Side-chain replacements in an antibody Fv directed at 5-hydroxyisourate hydrolase

The surface covered by the antibody consisted of strands and adjoining loops of an alphaproteobacterial 5-hydroxyisourate hydrolase, with aliphatic and aromatic side chains in one region and polar, charged ones in another. All structures and binding effects below were computed and, however plausible, remain predictions.

Target: MVADYRRSALSLEVSMRSYALAGLCAGLSLSATAASAEGISTHVLDLARGVGGRDVPVTLEIKQADGNWRELANAKTDENGRVRSFGDAIQAQAATYKLTFDMSAYGATGATAFFPQIDVVFRVTDPTLHYHVPVVVSPFGYSTYRGN

Starting design: VH: QVQLQQSDAELVKPGASVKISCKASGYTFTILGLHWVKQKPEQGLEWIGYIHAGLNFTKYNEKFKGKATLTADKSSSTAYMQLNSLTSEDSAVYFCKMMGRGYWGQGTTLTVSS VL: DIVMTQSQKFMSTSLGNRVSVTCKASQNIDDDLAWFQQKPGQSPKTLIYSASSRHSGVPDRFTGSGSGTDFTLTINNVQSEDLAEYFCQQDHTLMLTFGGGTKLEIK

This is the structural model for those sequences.
Amino acid sequence: MVADYRRSALSLEVSMRSYALAGLCAGLSLSATAASAEGISTHVLDLARGVGGRDVPVTLEIKQADGNWRELANAKTDENGRVRSFGDAIQAQAATYKLTFDMSAYGATGATAFFPQIDVVFRVTDPTLHYHVPVVVSPFGYSTYRGN
Amino acid sequence: QVQLQQSDAELVKPGASVKISCKASGYTFTILGLHWVKQKPEQGLEWIGYIHAGLNFTKYNEKFKGKATLTADKSSSTAYMQLNSLTSEDSAVYFCKMMGRGYWGQGTTLTVSS
Amino acid sequence: DIVMTQSQKFMSTSLGNRVSVTCKASQNIDDDLAWFQQKPGQSPKTLIYSASSRHSGVPDRFTGSGSGTDFTLTINNVQSEDLAEYFCQQDHTLMLTFGGGTKLEIK
């Protein structure tokens, strides 16, 4: 019951302080521990312009046991086309995730995007690792991979 | 292991053309693009252009438009750079370089001489 | 074009010392900087990517630091095999640009 307080207390207490301040009562801790959103990052590279795709809305979702998606975070790519973190309070776990890139208003030259939406589904098996999942975009194609 | 294996050194006459190859292995060739870079013996490095075989996309440094043509063969995972109308100014070592983490080919020395 | 400047063309040091190679970008490039080593007669070898991430197989004595416009490659405990030229490179844009290089001499 009270085993292992000393080794996990520092890092767990930092994370759990945020949850405790969120009003959990009676010691009902969340049953799942997940990697922070800092373990998931992305990058939109606009090949035609040769720069990052800025101001792209990106949604991170987790696949639930019933097969439905639950939203974890929303972000926009920065001026260099990056989302470096999806927030400090998000716990990740071994699960299937989806990044959704809303390209509908994005135009490297003001043109309407051929891909108004790009979805990238990926599996996290070790939630302690960092997962960088970028997209490389051209006018009529895109590519994705696990980056660094 | 990622490897970029370039074709052998070339000795060619002024006015000729040459085609340098870069064979990729150890990653999926169609997912990441390749840069081409020129290095003269006593000078720095100069970006020639970029090719993404999977997206059928090329982009060139304006200085090399008309001089260099980038192509790729997806079935052999090989990128090519053709240099036209060669002059002594084209004598250099030419590298292919993987996008992202930056693996380098071993270089291809081009000597343009009569 | 993003101009990359390495103000030191040559550096001389002794075995076991620490040296720092500097690189300055003409505009903010965040952490989109790589360092590579080129030994005489050899192809380039990437040491550092994303300003501070060590490439596979690169010894711990090589460290990268900085962001924005000012970047440093630090070589601790310099070894004889570190005799080489060191270049910075930005990939903030698709067009790559390179520093002019810094030649390191051991003695």
């Amino acid at each position: 019951m009270v085993a292992d307080y000393r080794r996990s207390a520092l890092s767990l207490e930092v994370s759990m302080r945020s949850y405790a301040l969120a009003g959990l009562c009676a010691g009902l801790s969340l049953s799942a521990t997940a990697a922070s959103a800092e373990g998931i990052s992305t990058h939109v590279l606009d090949l035609a312009r040769g720069v990052g795709g800025r101001d792209v809305p990106v949604t991170l979702e987790i696949k639930q046991a019933d097969g439905n998606w639950r939203e974890l975070a929303n972000a926009k790519t920065d001026e260099n086309g990056r989302v470096r973190s999806f927030g400090d309070a998000i716990q990740a776990q071994a699960a299937t995730y989806k990044l959704t890139f809303d390209m509908s208003a994005y135009g490297a030259t003001g043109a309407t995007a051929f891909f108004p939406q790009i979805d990238v589904v990926f599996r996290v098996t070790d939630p302690t690792l960092h997962y960088h999942v970028p997209v490389v975009v051209s006018p009529f194609g895109y590519s994705t991979y696990r980056g660094n | 292991q990622v490897q970029l294996q370039q074709s052998d050194a070339e000795l060619v006459k002024p006015g000729a053309s040459v085609k340098i190859s870069c064979k990729a292995s150890g990653y999926t060739f169609t997912i990441l693009g390749l840069h081409w870079v020129k290095q003269k013996p006593e000078q720095g490095l100069e970006w020639i252009g970029y090719i993404h075989a999977g997206l059928n996309f090329t982009k060139y440094n304006e200085k090399f438009k008309g001089k260099a043509t980038l192509t790729a063969d997806k079935s052999s995972s090989t990128a090519y750079m053709q240099l036209n109308s060669l002059t002594s100014e084209d004598s250099a070592v030419y590298f292919c370089k993987m996008m992202g983490r930056g693996y380098w080919g071993q270089g291809t020395t081009l000597t343009v001489s009569s | 074009d993003i101009v990359m400047t390495q103000s030191q063309k040559f550096m001389s040091t002794s075995l076991g010392n620490r040296v720092s190679v500097t690189c300055k970008a003409s505009q903010n490039i965040d952490d989109d900087l790589a360092w590579f080593q080129q030994k005489p007669g050899q192809s380039p070898k990437t040491l550092i990517y994303s300003a501070s991430s060590r490439h596979s197989g690169v010894p711990d004595r090589f460290t990268g630091s900085g962001s924005g416009t000012d970047f440093t490659l630090t070589i601790n405990n310099v070894q004889s095999e570190d005799l080489a030229e060191y270049f910075c490179q930005q990939d903030h844009t698709l067009m790559l640009t390179f520093g002019g290089g810094t030649k390191l001499e051991i003695k």

Numbering is sequential within each chain. Antibody residues are marked heavy or light, and each variant was built on and compared with the incumbent, the best design up to that point.

(1) Heavy Y50->R and heavy F57->Y, both in CDR-H2, were together expected to hurt. The original rings both lay against target L47, with heavy F57 also covering target A48. These contacts survived, and the arginine hydrogen-bonded to the target L47 backbone, but the pose moved and heavy K59 lost its hydrogen bond to the target A48 backbone. Added polarity may have suited this nonpolar patch poorly.

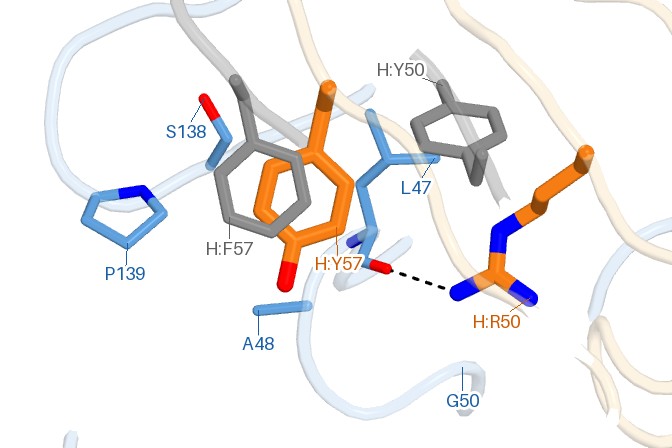
Heavy Y50->R and F57->Y near target L47 and A48, with old side chains gray, new ones orange and target residues blue. Here and below, any dashes link polar atoms that lie close in one sampled model; the discussion ignores those that don't recur across predictions.

(2) Heavy F57->W alone was predicted to diminish binding severely. The phenylalanine had rested on target L47 and A48, whereas the variant could not be placed reliably. The larger indole may not have fitted, although no contacts were available to check this.

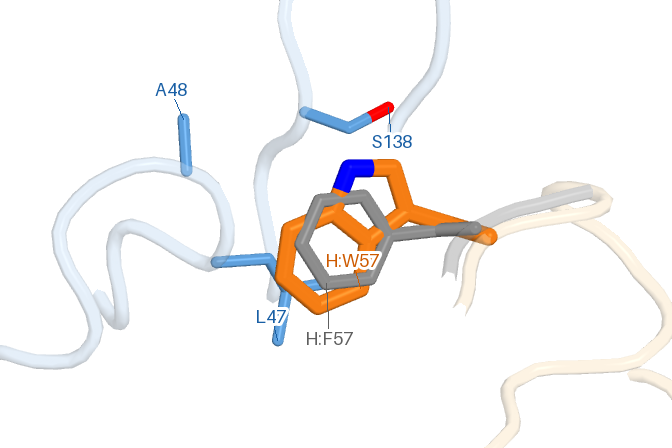
Heavy F57->W beside target L47, A48 and S138.

(3) Combining heavy L32->A in CDR-H1 with light L94->F in CDR-L3 gave a far poorer predicted binder. Heavy L32 had touched target Y145, while light L94 had packed against target L47 and G50. No dependable complex emerged, and the effects of shrinking one leucine and enlarging the other could not be separated.

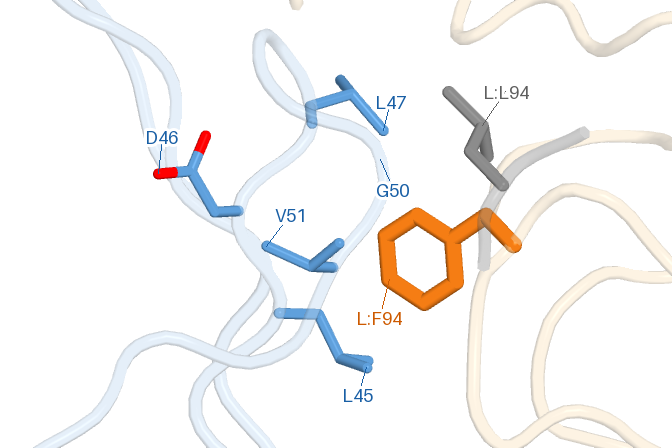
Light L94->F near target L45, L47 and G50.

(4) Light D30->Q in CDR-L1 ranked worse. The aspartate had formed a hydrogen bond with target N80 and a salt bridge with target R84. In a shifted pose, glutamine hydrogen-bonded to target E79 and N80, but these neutral interactions apparently did not make up for the ion pair.

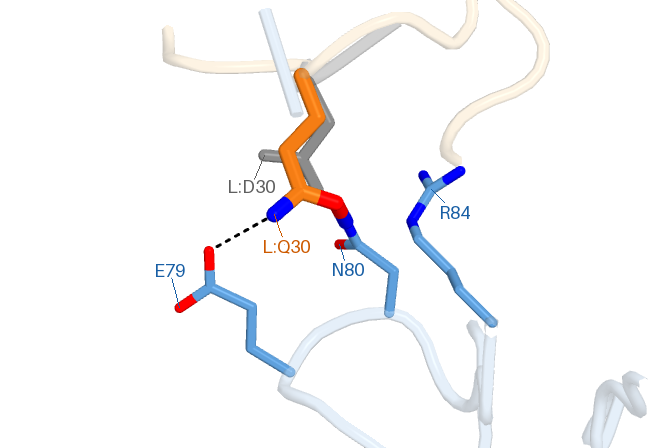
Light D30->Q near target E79, N80 and R84, with the old binder laid onto the new pose.

(5) Heavy M99->Q in CDR-H3 was predicted to be beneficial. Methionine had packed against target L45, whereas glutamine only grazed target L45, V136 and Y145. The contacts did not explain the gain, which may have come from an accompanying change in pose. This variant became the incumbent.

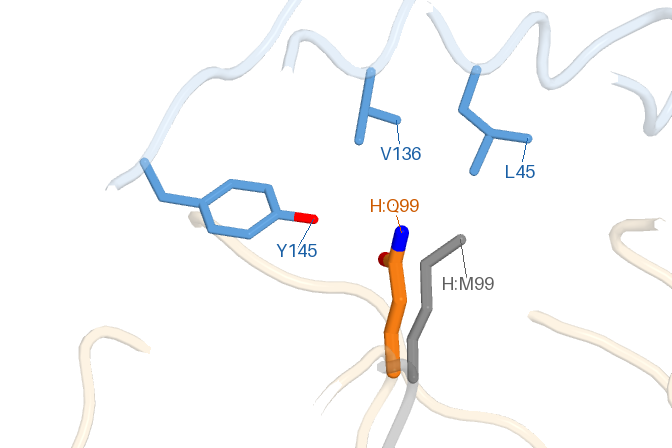
Heavy M99->Q near target L45, V136 and Y145.

(6) With heavy F57->L, the design ranked far worse. The ring that had covered target L47 and A48 was gone, and the binding mode became uncertain. Hydrophobicity alone therefore seemed insufficient here; since tryptophan had also fared badly, the particular size and shape of phenylalanine probably mattered.

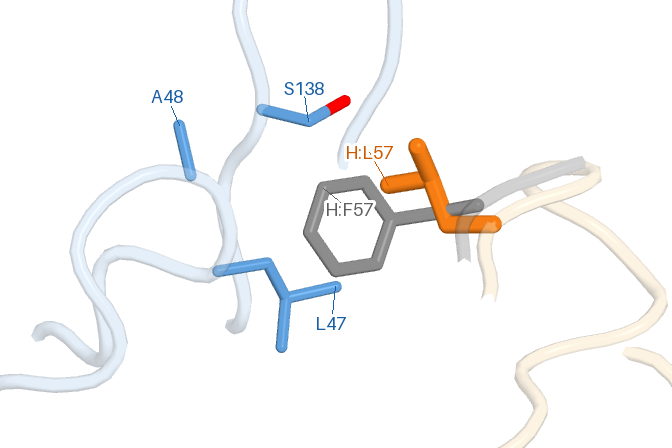
Heavy F57->L beside target L47, A48 and S138.

(7) Heavy Y50->W was predicted to be strongly deleterious. Tyrosine had lain against target L47, but no convincing arrangement was found with tryptophan. Together with variant 1, this suggested that neither a bulkier ring nor a long cation readily took the tyrosine's place.

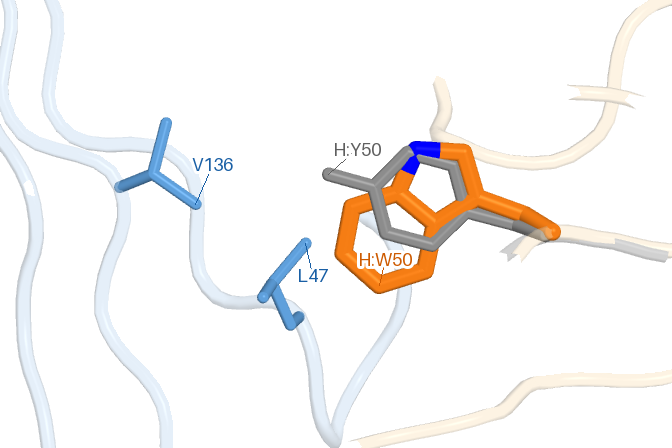
Heavy Y50->W near target L47 and V136, with the variant laid onto the earlier design's pose.

(8) Light L94->F, this time alone, was expected to hurt considerably. Phenylalanine still touched target L47 and G50, but the main-chain hydrogen bond between light L94 and target G50 disappeared. The pose changed, and heavy F57 and K59 both lost contact with target A48. Despite new contacts elsewhere, including a hydrogen bond from heavy H52 to target S143, the ring appeared too bulky for close backbone pairing. It might also have accounted for variant 3.

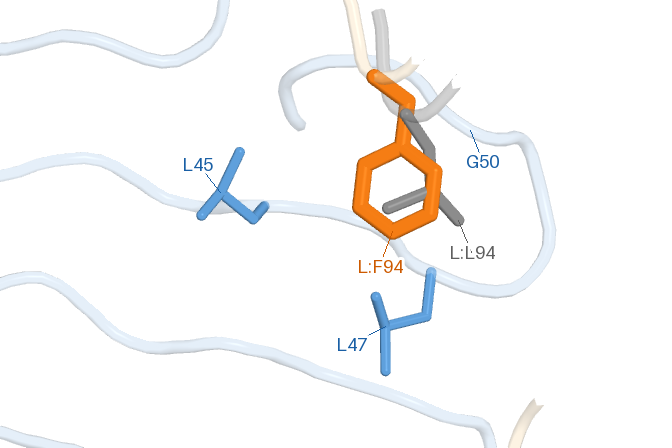
Light L94->F beside target L45, L47 and G50.

(9) Heavy F57->V together with light D30->N produced a poorer predicted binder. Valine reached target L47 but no longer A48. Asparagine gave up the aspartate's hydrogen bond to target N80 and merely brushed the surrounding residues. Either loss could have been responsible, and minor packing gains elsewhere did not appear to compensate.

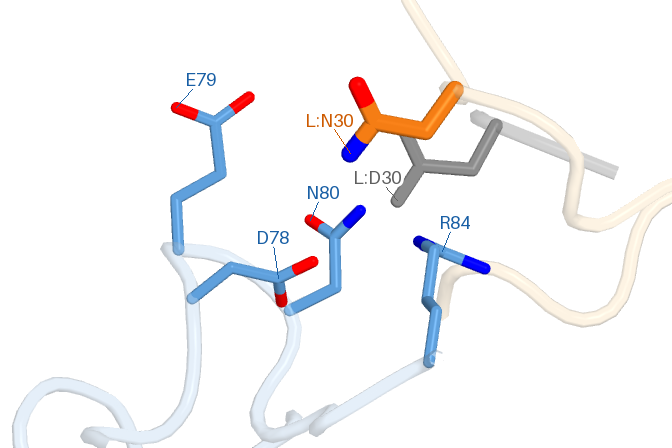
Light D30->N near target D78, E79, N80 and R84.

(10) Light H92->W in CDR-L3 was predicted to boost binding. Histidine had touched and hydrogen-bonded to target N80, whereas tryptophan lay across both target E79 and N80. The histidine's hydrogen bond was lost, as was that from light D30 to target N80, so broader packing presumably outweighed them. Even polar side chains offer carbon surfaces on which a ring can rest. The replacement joined heavy Q99 in the incumbent.

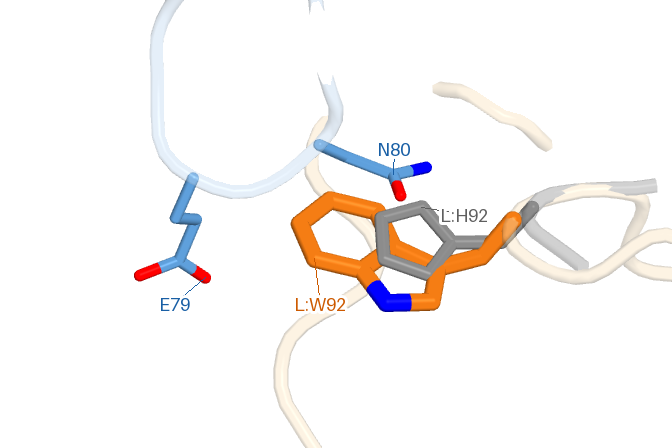
Light H92->W against target E79 and N80.

(11) The framework replacement light Y49->S was predicted to be neutral. Serine did not maintain the tyrosine's contact with target N148, and heavy R101 also stopped packing there. This C-terminal target residue therefore seemed to contribute little. The incumbent kept its tyrosine.

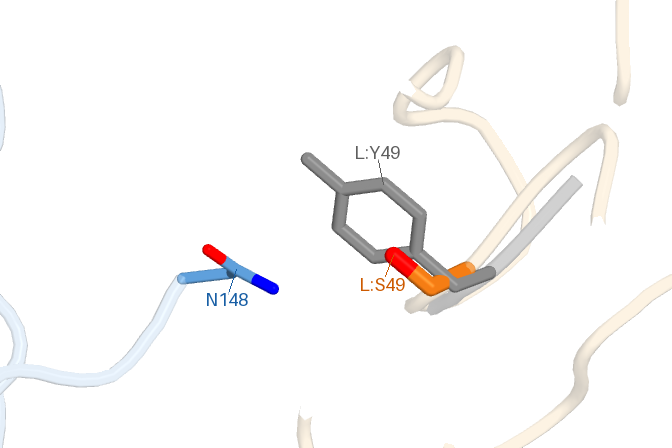
Light Y49->S near target N148.

(12) Heavy L32->V ranked about level with the incumbent. Although the pose shifted, valine packed against target Y145 as leucine had, suggesting that either branched aliphatic side chain could serve. The replacement was not carried forward.

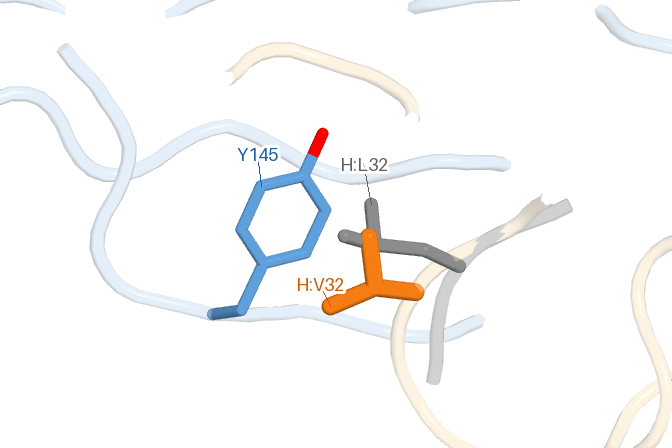
Heavy L32->V against target Y145.

(13) Heavy I31->R in CDR-H1 with heavy L55->F in CDR-H2 was predicted to diminish binding sharply. Arginine kept the main-chain hydrogen bond to target S143 and added one to the target T144 backbone, but lost isoleucine's packing on target Y145. Phenylalanine extended leucine's contact with target G141 and Y142 to target L47, S138 and S143. Lost nonpolar packing or crowding by the ring could each have offset the added contacts.

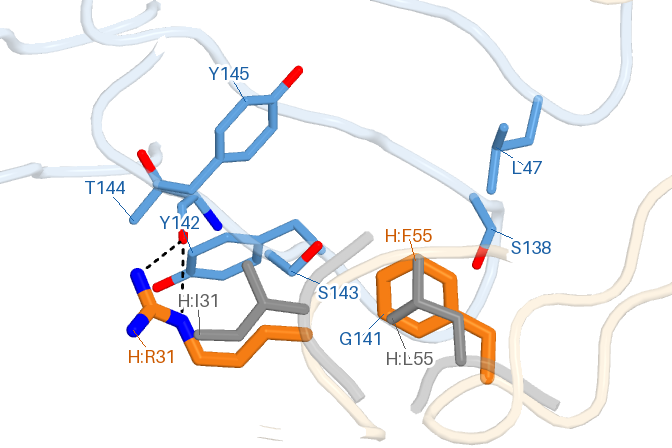
Heavy I31->R and L55->F near target L47, S138 and G141 through Y145.

(14) The pair heavy L32->F and heavy L55->P ranked far worse. The leucines had covered target Y145 and target G141 and Y142, respectively, and without them the model settled on no clear complex. Phenylalanine might have been too large, or proline might have distorted CDR-H2; neither was tested alone.

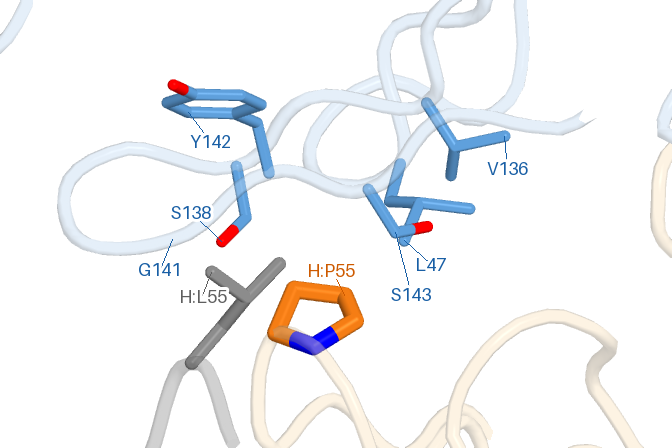
Heavy L55->P near target V136, G141 and Y142.

(15) Heavy R101->T in CDR-H3 with light D32->N in CDR-L1 was expected to help. Arginine had packed against and hydrogen-bonded to target N148, which threonine scarcely reached. Asparagine retained the aspartate's hydrogen bond to target N80 and exchanged its salt bridge with target R82 for a hydrogen bond. Removing charges that are costly to desolvate may have contributed, but the contacts did not show which replacement mattered. Both entered the incumbent.

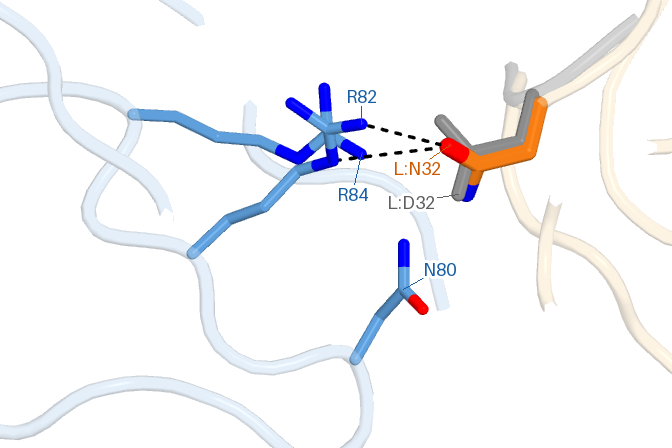
Light D32->N near target N80, R82 and R84.

(16) Heavy T101->I with light W92->E gave a much poorer predicted binder. Isoleucine restored packing on target N148. Glutamate hydrogen-bonded to target N80 but lost the tryptophan's contact with target E79, and light D30 took over from light N32 in bonding to target N80. Given variant 10, removing the ring and placing an acid near target E79 was the likelier cause, though it was not isolated.

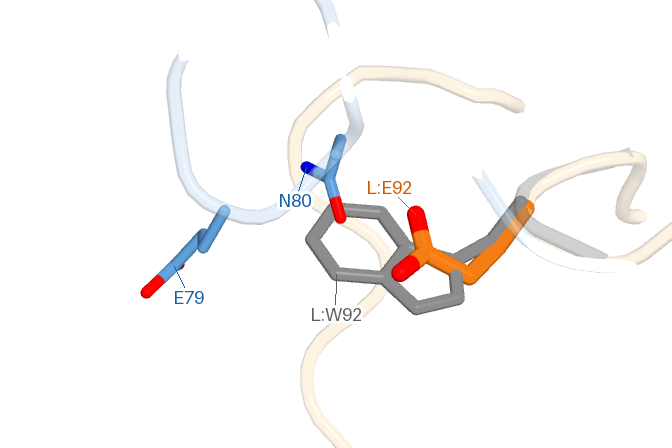
Light W92->E beside target E79 and N80.

The best design overall was variant 15, carrying heavy M99->Q, heavy R101->T, light H92->W and light D32->N. It ranked far better than the starting design, and its interface was modelled with confidence.

Final design: VH: QVQLQQSDAELVKPGASVKISCKASGYTFTILGLHWVKQKPEQGLEWIGYIHAGLNFTKYNEKFKGKATLTADKSSSTAYMQLNSLTSEDSAVYFCKMQGTGYWGQGTTLTVSS VL: DIVMTQSQKFMSTSLGNRVSVTCKASQNIDDNLAWFQQKPGQSPKTLIYSASSRHSGVPDRFTGSGSGTDFTLTINNVQSEDLAEYFCQQDWTLMLTFGGGTKLEIK

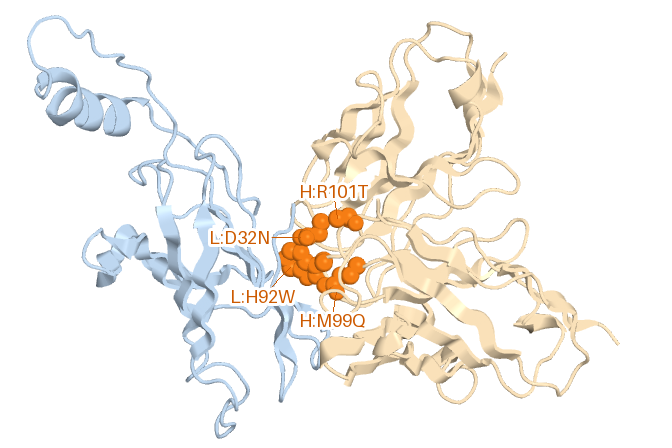
The final complex, with the target pale blue, the binder pale orange and side chains differing from the start shown as orange spheres.

The predictions favored a closely fitted cover for target L47, A48 and G50: tyrosine at heavy 50, phenylalanine at heavy 57 and leucine at light 94, with hydrogen bonds from heavy K59 and light L94 to the target backbone. Along target G141 to Y145, they favored branched aliphatic residues at heavy 31, 32 and 55, with leucine or valine serving at heavy 32.

On the polar side, the preferred arrangement placed tryptophan at light 92 over target E79 and N80, asparagine at light 32 by target N80 and R82, and aspartate at light 31 against target R84. Aspartate at light 30 outranked glutamine, although it finally lay near the like charge of target D78. In CDR-H3, neutral polar residues with little target contact were favored at heavy 99 and, as part of a pair, heavy 101; packing on target N148 appeared dispensable. The predictions argued against larger rings at heavy 50, heavy 57 and light 94, aliphatic residues at heavy 57, and probably an acid at light 92.